# Mutations in an antibody Fv directed at ribonuclease VapC

The target was ribonuclease VapC from Bifidobacterium: MNGGADARRYLLDTNVLSEAMKRDCDPHVLDFLQSLDLPQAFISTISVTELLHGIERLPDGKRRRQLEQALEHLLATFGSRILPFDLPASLNCAAMLAMRERNGRPTAFADAQIAATAKANACVVATRNIKDFEGAGVQLVDPWDF

The starting Fv, numbered sequentially along each chain, was: VH: QVQLQHSGGGLEQPGGSLRISCAASGFISVFQDSSWVRQAPGKGLQWVSTIDVDDGITHYADSVRGRFTVSRDTSKNMVYLQMNSLRVEDTALYYCVKSKGDHFFWGQGTLVTVSS VL: DIQMTQSPATLSVSPGETVTLSCRASQSVGSYLAWYRHKAGQAPMILVSGKRSQMSGAPARFSGSGYGTEFTLTITSLQSEDFAVYYCLQYNELPYTFGQGTKVEVK

Here is the predicted structure of the unmutated complex.
Amino acid sequence: MNGGADARRYLLDTNVLSEAMKRDCDPHVLDFLQSLDLPQAFISTISVTELLHGIERLPDGKRRRQLEQALEHLLATFGSRILPFDLPASLNCAAMLAMRERNGRPTAFADAQIAATAKANACVVATRNIKDFEGAGVQLVDPWDF
Amino acid sequence: QVQLQHSGGGLEQPGGSLRISCAASGFISVFQDSSWVRQAPGKGLQWVSTIDVDDGITHYADSVRGRFTVSRDTSKNMVYLQMNSLRVEDTALYYCVKSKGDHFFWGQGTLVTVSS
Amino acid sequence: DIQMTQSPATLSVSPGETVTLSCRASQSVGSYLAWYRHKAGQAPMILVSGKRSQMSGAPARFSGSGYGTEFTLTITSLQSEDFAVYYCLQYNELPYTFGQGTKVEVK
Repeated sequence: MNGGADARRYLLDTNVLSEAMKRDCDPHVLDFLQSLDLPQAFISTISVTELLHGIERLPDGKRRRQLEQALEHLLATFGSRILPFDLPASLNCAAMLAMRERNGRPTAFADAQIAATAKANACVVATRNIKDFEGAGVQLVDPWDF
Repeated sequence: QVQLQHSGGGLEQPGGSLRISCAASGFISVFQDSSWVRQAPGKGLQWVSTIDVDDGITHYADSVRGRFTVSRDTSKNMVYLQMNSLRVEDTALYYCVKSKGDHFFWGQGTLVTVSS
Repeated sequence: DIQMTQSPATLSVSPGETVTLSCRASQSVGSYLAWYRHKAGQAPMILVSGKRSQMSGAPARFSGSGYGTEFTLTITSLQSEDFAVYYCLQYNELPYTFGQGTKVEVK
């Protein structure tokens, strides 16, 4: 196993990716993202949907075109590390939704999909919204506290 | 991690043209401003040009304005510096720099020599 | 353009000493001031930037202070690799500008 000994796998929640896009990105988030080797970094198709939806709502102009090109590059860079919401993730998601509802802490469907995708792929979820994922059976890290 | 790979450079005569480029890696680099910094032999560091990541507006040092053009290809994560009307004083090691907030990432530089 | 003036131009010191380098801006740059160490044959290494007292990966012996127009870099217990040229950079407004540099050399 050449120099790439197994390392923690991080599924980057949409809010981490959105923060990276900001001019005034939080320096702790930036430090966290810089600490990752590319093979450690994963994103969900759910987050791709959320980012594309945000771009589709922008007026035509240079900013929109820049973000479209940036996202195109991001998708190419991540490649197979863009994780689908597939059957194993779906099974985890149903269990997570039900468990969170029973505990009086219902979870937004997109967040449950992301957490379930992370669980199916042995990823730690990197997110600002730690409380939205507590008890979902996945490990969490808050890049803002990095 | 952001890594920057330089290409181009070399020898040119005064009045000539040259294009240098920088390939960035690391996924956050596509969200960073892109700049060129140079150091002439025996001189200090000089910030040459920047292209803003958000709106693509360009900025230049007075000594190169009108002669140099910074540009980018965001989908390939490439940055370019087109250097026209070269002068002997443009001889320098040119660094590609990516930046966001208080963070700066530097390439190793490429040498441009302008001499008769 | 904002002019950055560094002092002294050259500083001759022994290893293990503590030194302070100065940088003055021609107008306020707020906290948008970075310090670099530049050794020949290497890319400049950022030491301090903005409100951060120390950048990730920079040795703890480097600390920056100042705001507005007056800034200092302090190097405690100078090491052999610290004999280099130091630059301040303002990044408050484009075009960004470097100071002329301070050369730190062995006495």

All structures, and all verdicts on whether binding rose, fell or held, came from computation rather than measurement.

## The antigen-binding loops

The first step evaluated heavy Q32→D + D54→P, which gave a predicted looser binder than the starting design. Position 32, in CDR-H1, made no lasting contact either way. In CDR-H2, D54 had grazed target Q66, whereas proline rested against target A70 and heavy D55 gained a hydrogen bond to Q66. These contacts did not explain the decline.

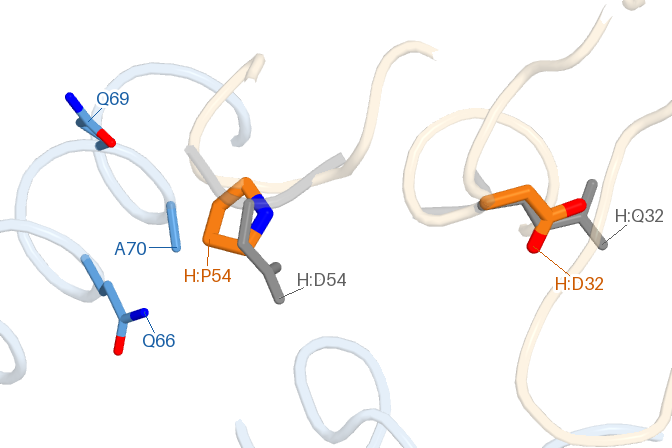
Heavy Q32→D + D54→P near target Q66, Q69 and A70, with the old binder overlaid on the new pose (old side chains gray, new ones orange, target residues blue). Here and below, any dashes link polar atoms that lie close in one sampled model; some don't hold up in repeat predictions, and the text doesn't count them.

Introducing heavy F27→L + I28→P + F31→N + light R52→Q sharply lowered predicted affinity, and no reliable complex emerged. Heavy F27 had lain against target L12, L33 and F78, heavy I28 against target L30, L33 and Q34, and heavy F31 against target A20, M21 and L74. Light R52 had only brushed target P27. Disrupting so much hydrophobic contact was the likely cause.

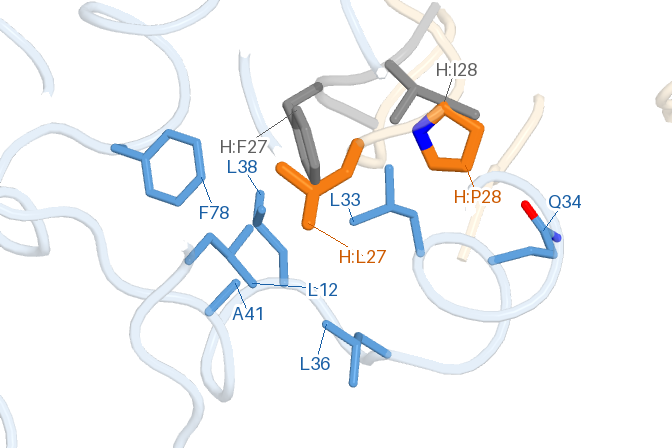
Heavy F27→L + I28→P with target L12, L33, Q34 and F78.

Carrying heavy D54→E + F105→Y, the modelled complex appeared less stable. The longer E54 formed a salt bridge with target R23, but Y105, in CDR-H3, only skimmed target Q34, where phenylalanine had packed. The binder shifted, separating heavy F27 from target L12 and heavy I28 from target L33 and Q34. These losses may have outweighed the new contacts.

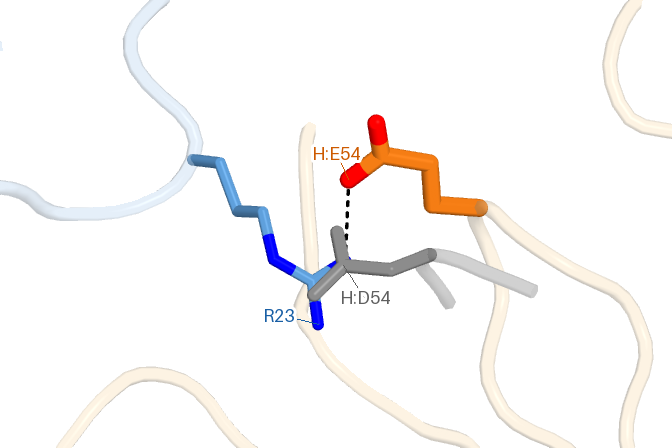
Heavy D54→E beside target R23, with the old binder overlaid on the new pose.

Engineered into the starting design, heavy G26→N + V30→Y + H103→S + light N92→Y tightened predicted binding and gave the new best design so far. Unlike glycine, N26 hydrogen-bonded to the backbone of target Q34, and in the shifted pose heavy Q1, Q3 and S25 bonded to target D37. Heavy Y30 touched the target only lightly, heavy S103 gave up most contact with target L30, and light Y92 made no steady contact. The added hydrogen bonds plausibly helped, although no mutation was isolated.

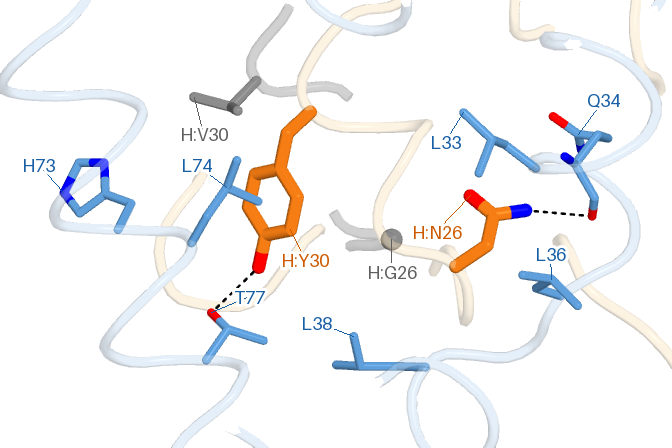
Heavy G26→N + V30→Y with target L33, Q34, H73 and T77.

## Heavy positions 27 and 100

With heavy F27→I present, the binder's hold was predicted to loosen greatly. Phenylalanine had reached target L12, A20, L33, L74 and F78, while isoleucine met only L33, L38 and F78. A short, branched side chain apparently could not fill this hydrophobic pocket as the broad ring did.

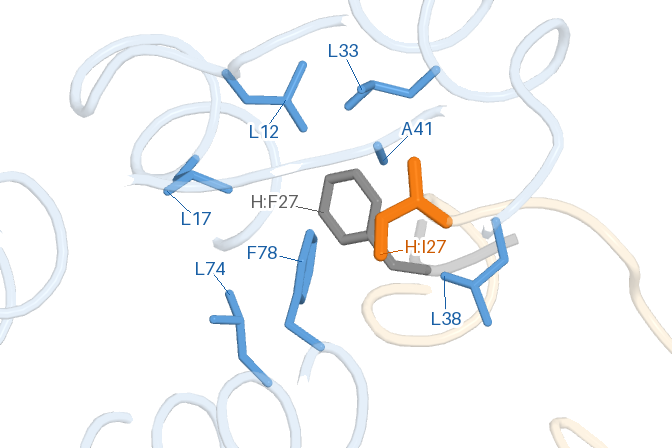
Heavy F27→I among target L12, L33, L38, L74 and F78.

The next step evaluated heavy F27→S + F105→M, yielding a far looser predicted binder whose placement was uncertain. Small, polar serine would probably leave the pocket empty, but the loss of the heavy F105 ring from target L30 and Q34 could also have contributed.

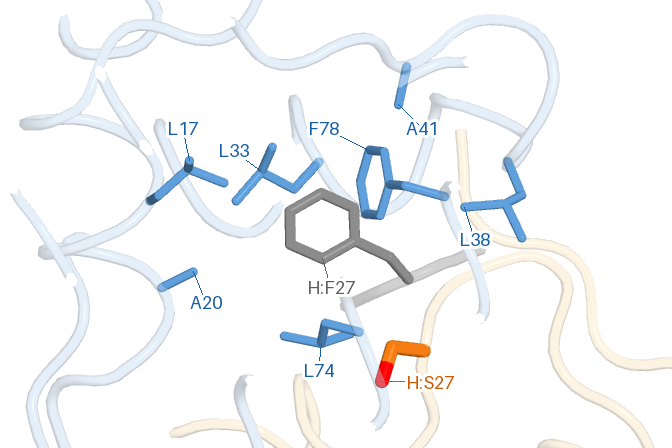
Heavy F27→S, overlaid on the earlier pose, among target A20, L33, L74 and F78.

Introducing heavy K100→D + light S56→Y cut predicted affinity steeply and left no dependable binding geometry. K100, in CDR-H3, had hydrogen-bonded to the backbone of target A20 and K22 while lying along target C25 and L30. Aspartate is shorter and cannot donate such bonds, a likely explanation. Light S56 had scarcely met target D31, but its mutation was not tested separately.

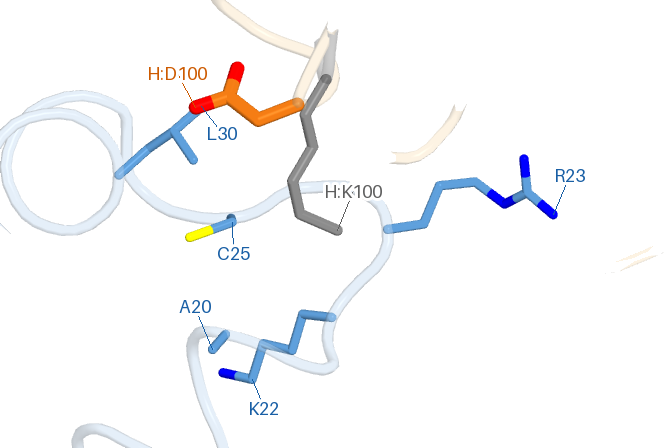
Heavy K100→D, overlaid on the earlier pose, near target A20, K22, C25 and L30.

Carrying heavy F27→M, the complex was computed to be less stable than the best design so far. Methionine retained target L33 and F78 but lost L12, A20 and L74. The penalty was smaller than with isoleucine, perhaps because a flexible chain adapts better, yet hydrophobicity alone did not seem to replace the ring.

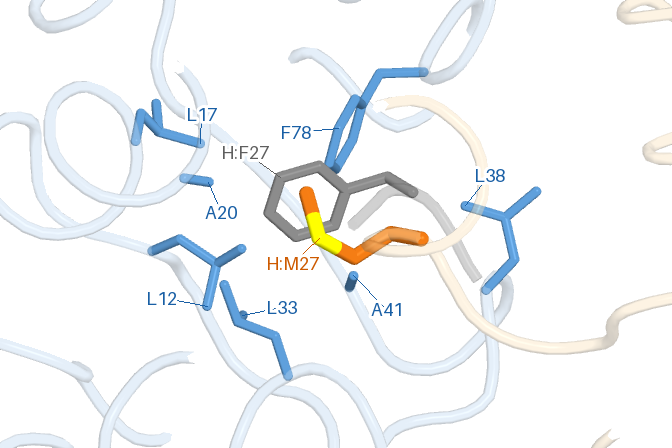
Heavy F27→M among target L12, A20, L33 and F78.

## The length of CDR-H1

Engineered into the best design so far, heavy N26→G + I28→F + Y30→V + S103→Y loosened predicted binding. G26 lacked the bond to target Q34, and F28 kept target L30, L33 and Q34 but lost A20. V30 gained contacts with target H73 and T77, as did Y103 with target L30. However, the binder moved and shed its hydrogen bonds to target D37, which may have cost more.

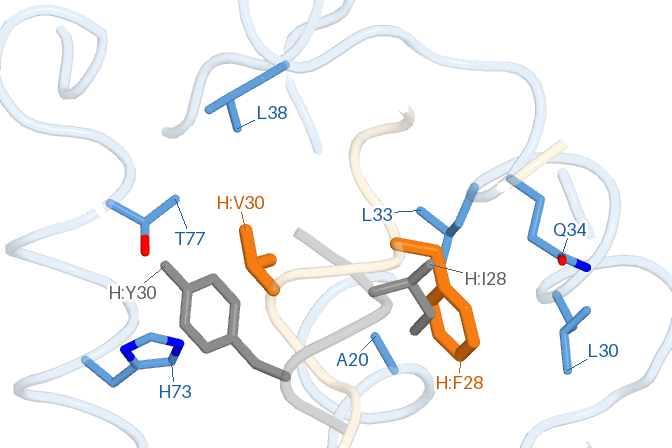
Heavy I28→F + Y30→V with target A20, L30, L33, H73 and T77.

With heavy Y30→S + F31→K present, the predicted hold weakened drastically, and the binder could not be placed with confidence. Y30 had only grazed target T77, whereas F31 had rested against target M21, A70 and L74. A charge on that nonpolar patch was a plausible cause, though both rings were removed together.

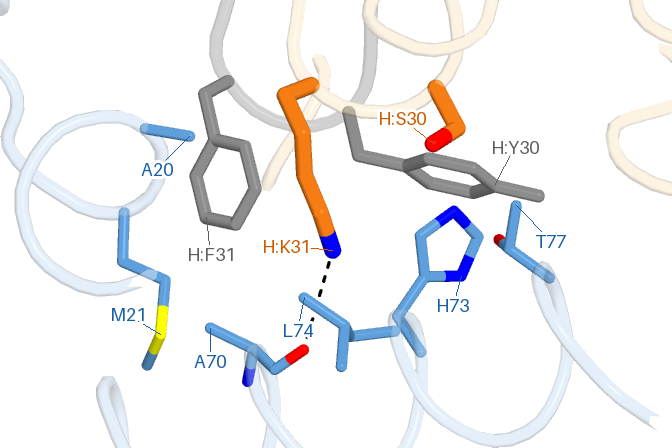
Heavy Y30→S + F31→K near target M21, A70, L74 and T77.

Evaluation of heavy N26→G + I28→L + S29→H + Y30→G gave a much looser predicted binder with no trustworthy pose. The mutations removed the side chain that bonded to target Q34 and reshaped the one touching target A20, L30, L33 and Q34. The glycines may also have made the loop too flexible.

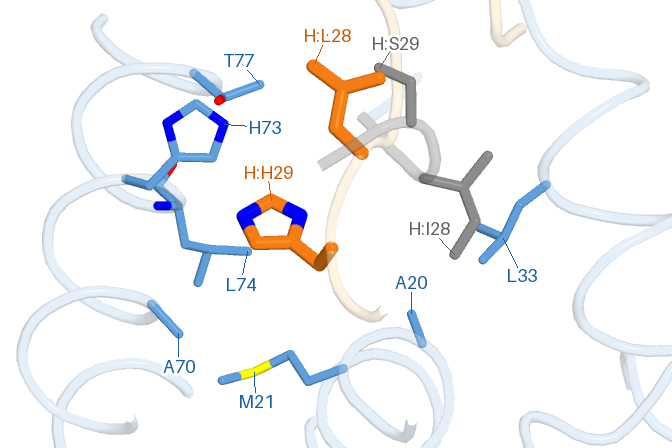
Heavy I28→L + S29→H near target A20, M21, L33 and H73.

Introducing heavy S29→H alone raised predicted affinity, and the mutation was carried forward. Serine had made no lasting contact, and histidine merely brushed target Q34. Hydrogen bonds from heavy Q3 and S25 to target D37 gave way to bonds from heavy Q3 and N26 to the target backbone at L36, and from N26 at L33. The benefit therefore seemed indirect, and histidine itself was unlikely to explain the preceding result.

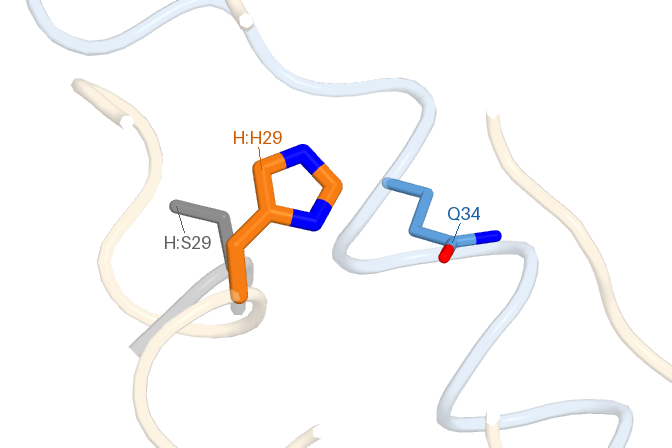
Heavy S29→H beside target Q34.

## Around target A20 to R23

Carrying heavy K100→R, the modelled complex appeared less stable than the best design so far. Arginine kept the backbone bond to target K22 and leaned against target R23, but lost target A20 and L30. Positive charge alone was apparently insufficient, and the slimmer lysine probably fitted better.

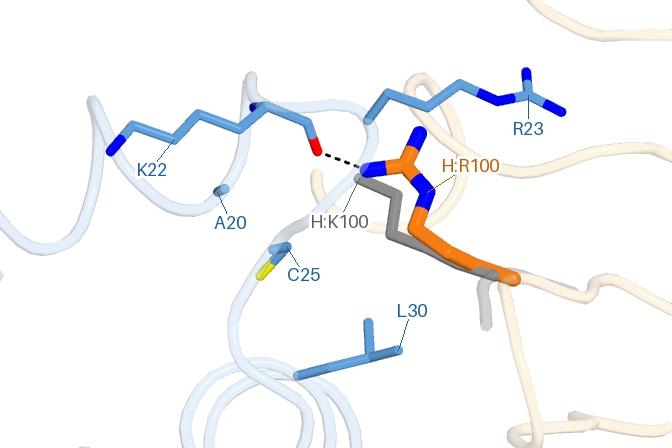
Heavy K100→R with target A20, K22, R23 and L30.

Engineered into the same design, heavy Y30→R greatly loosened predicted binding. Tyrosine had by now settled against target A70 and H73, whereas arginine hydrogen-bonded to the backbone of target A20 and M21. The pose shifted, breaking the bonds from heavy Q3 to target L36 and heavy N26 to target L33. The ring may have helped hold the loop in register.

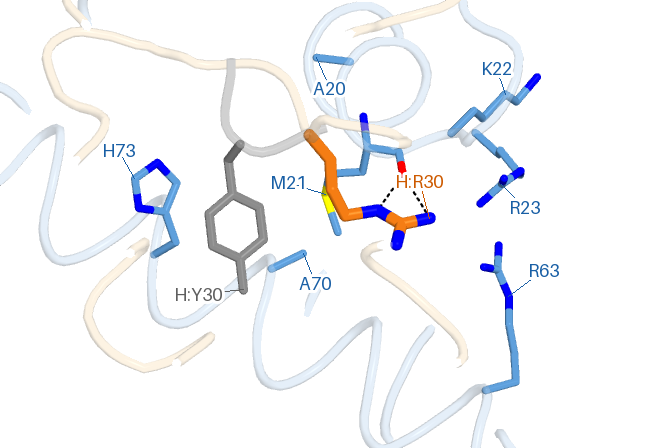
Heavy Y30→R with target A20, M21, A70 and H73.

With heavy Q32→M + V53→A present, the predicted hold tightened, and both mutations were kept. Q32 had hydrogen-bonded to target Q34 and V53 had grazed target R23, but neither replacement made steady contact. Heavy Q3 gained a bond to target Q34 and heavy T74 one to target H73, while heavy D33 lost its salt bridge with target R23 and heavy K100 its bond to target A20. Any benefit was probably indirect.

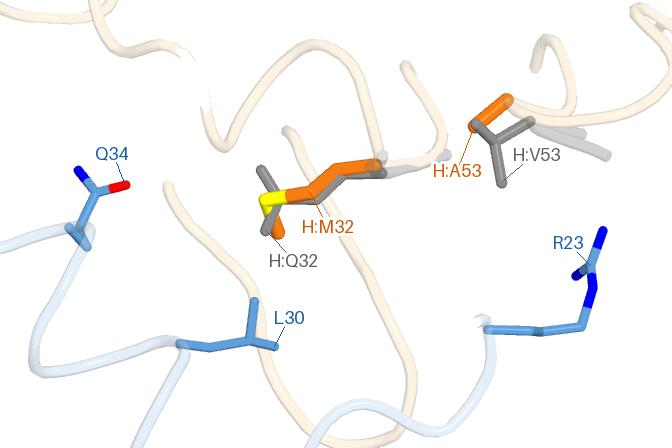
Heavy Q32→M + V53→A near target R23, L30 and Q34.

## The interface as a whole

The best design overall carried heavy G26→N + S29→H + V30→Y + Q32→M + V53→A + H103→S + light N92→Y. It had a confidently modelled interface and was predicted to bind far better than the start: VH: QVQLQHSGGGLEQPGGSLRISCAASNFIHYFMDSSWVRQAPGKGLQWVSTIDADDGITHYADSVRGRFTVSRDTSKNMVYLQMNSLRVEDTALYYCVKSKGDSFFWGQGTLVTVSS VL: DIQMTQSPATLSVSPGETVTLSCRASQSVGSYLAWYRHKAGQAPMILVSGKRSQMSGAPARFSGSGYGTEFTLTITSLQSEDFAVYYCLQYYELPYTFGQGTKVEVK

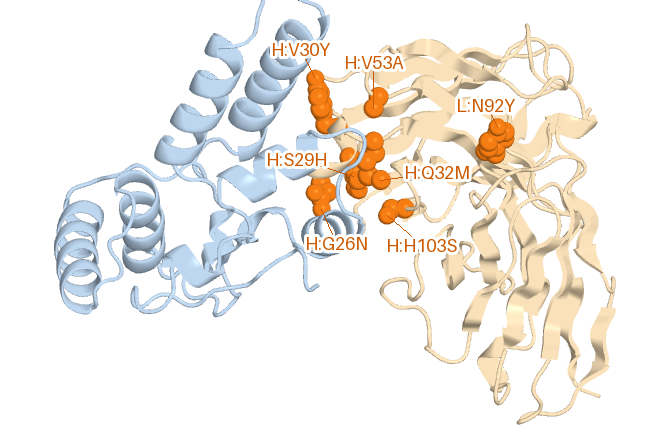
The final complex, with the target pale blue, the binder pale orange and side chains differing from the start as orange spheres.

The predictions favored a hydrophobic core supplied by CDR-H1. Single mutations supported phenylalanine at heavy 27, against target L12, L17, L33 and F78, and tyrosine at heavy 30, against target A70 and H73. Nonpolar heavy I28 and F31 covered target A20, M21, L30 and L33, but were only ever changed alongside other residues.

Around this core, the predictions favored lysine at heavy 100, reaching the backbone of target K22 and lying along L30, and histidine at heavy 29, which ultimately bonded to target Q34. The best design also used heavy Q3 and N26 to bond to the target backbone between L33 and L36, and heavy F105 to cover target Q34. Acidic heavy D52 and D54 paired with target R23, and light R52 with target D31.

The predictions argued against replacing the ring at heavy 27, against arginine at heavy 30 or 100, and against combinations that made the core polar or gained new contacts at the expense of established ones.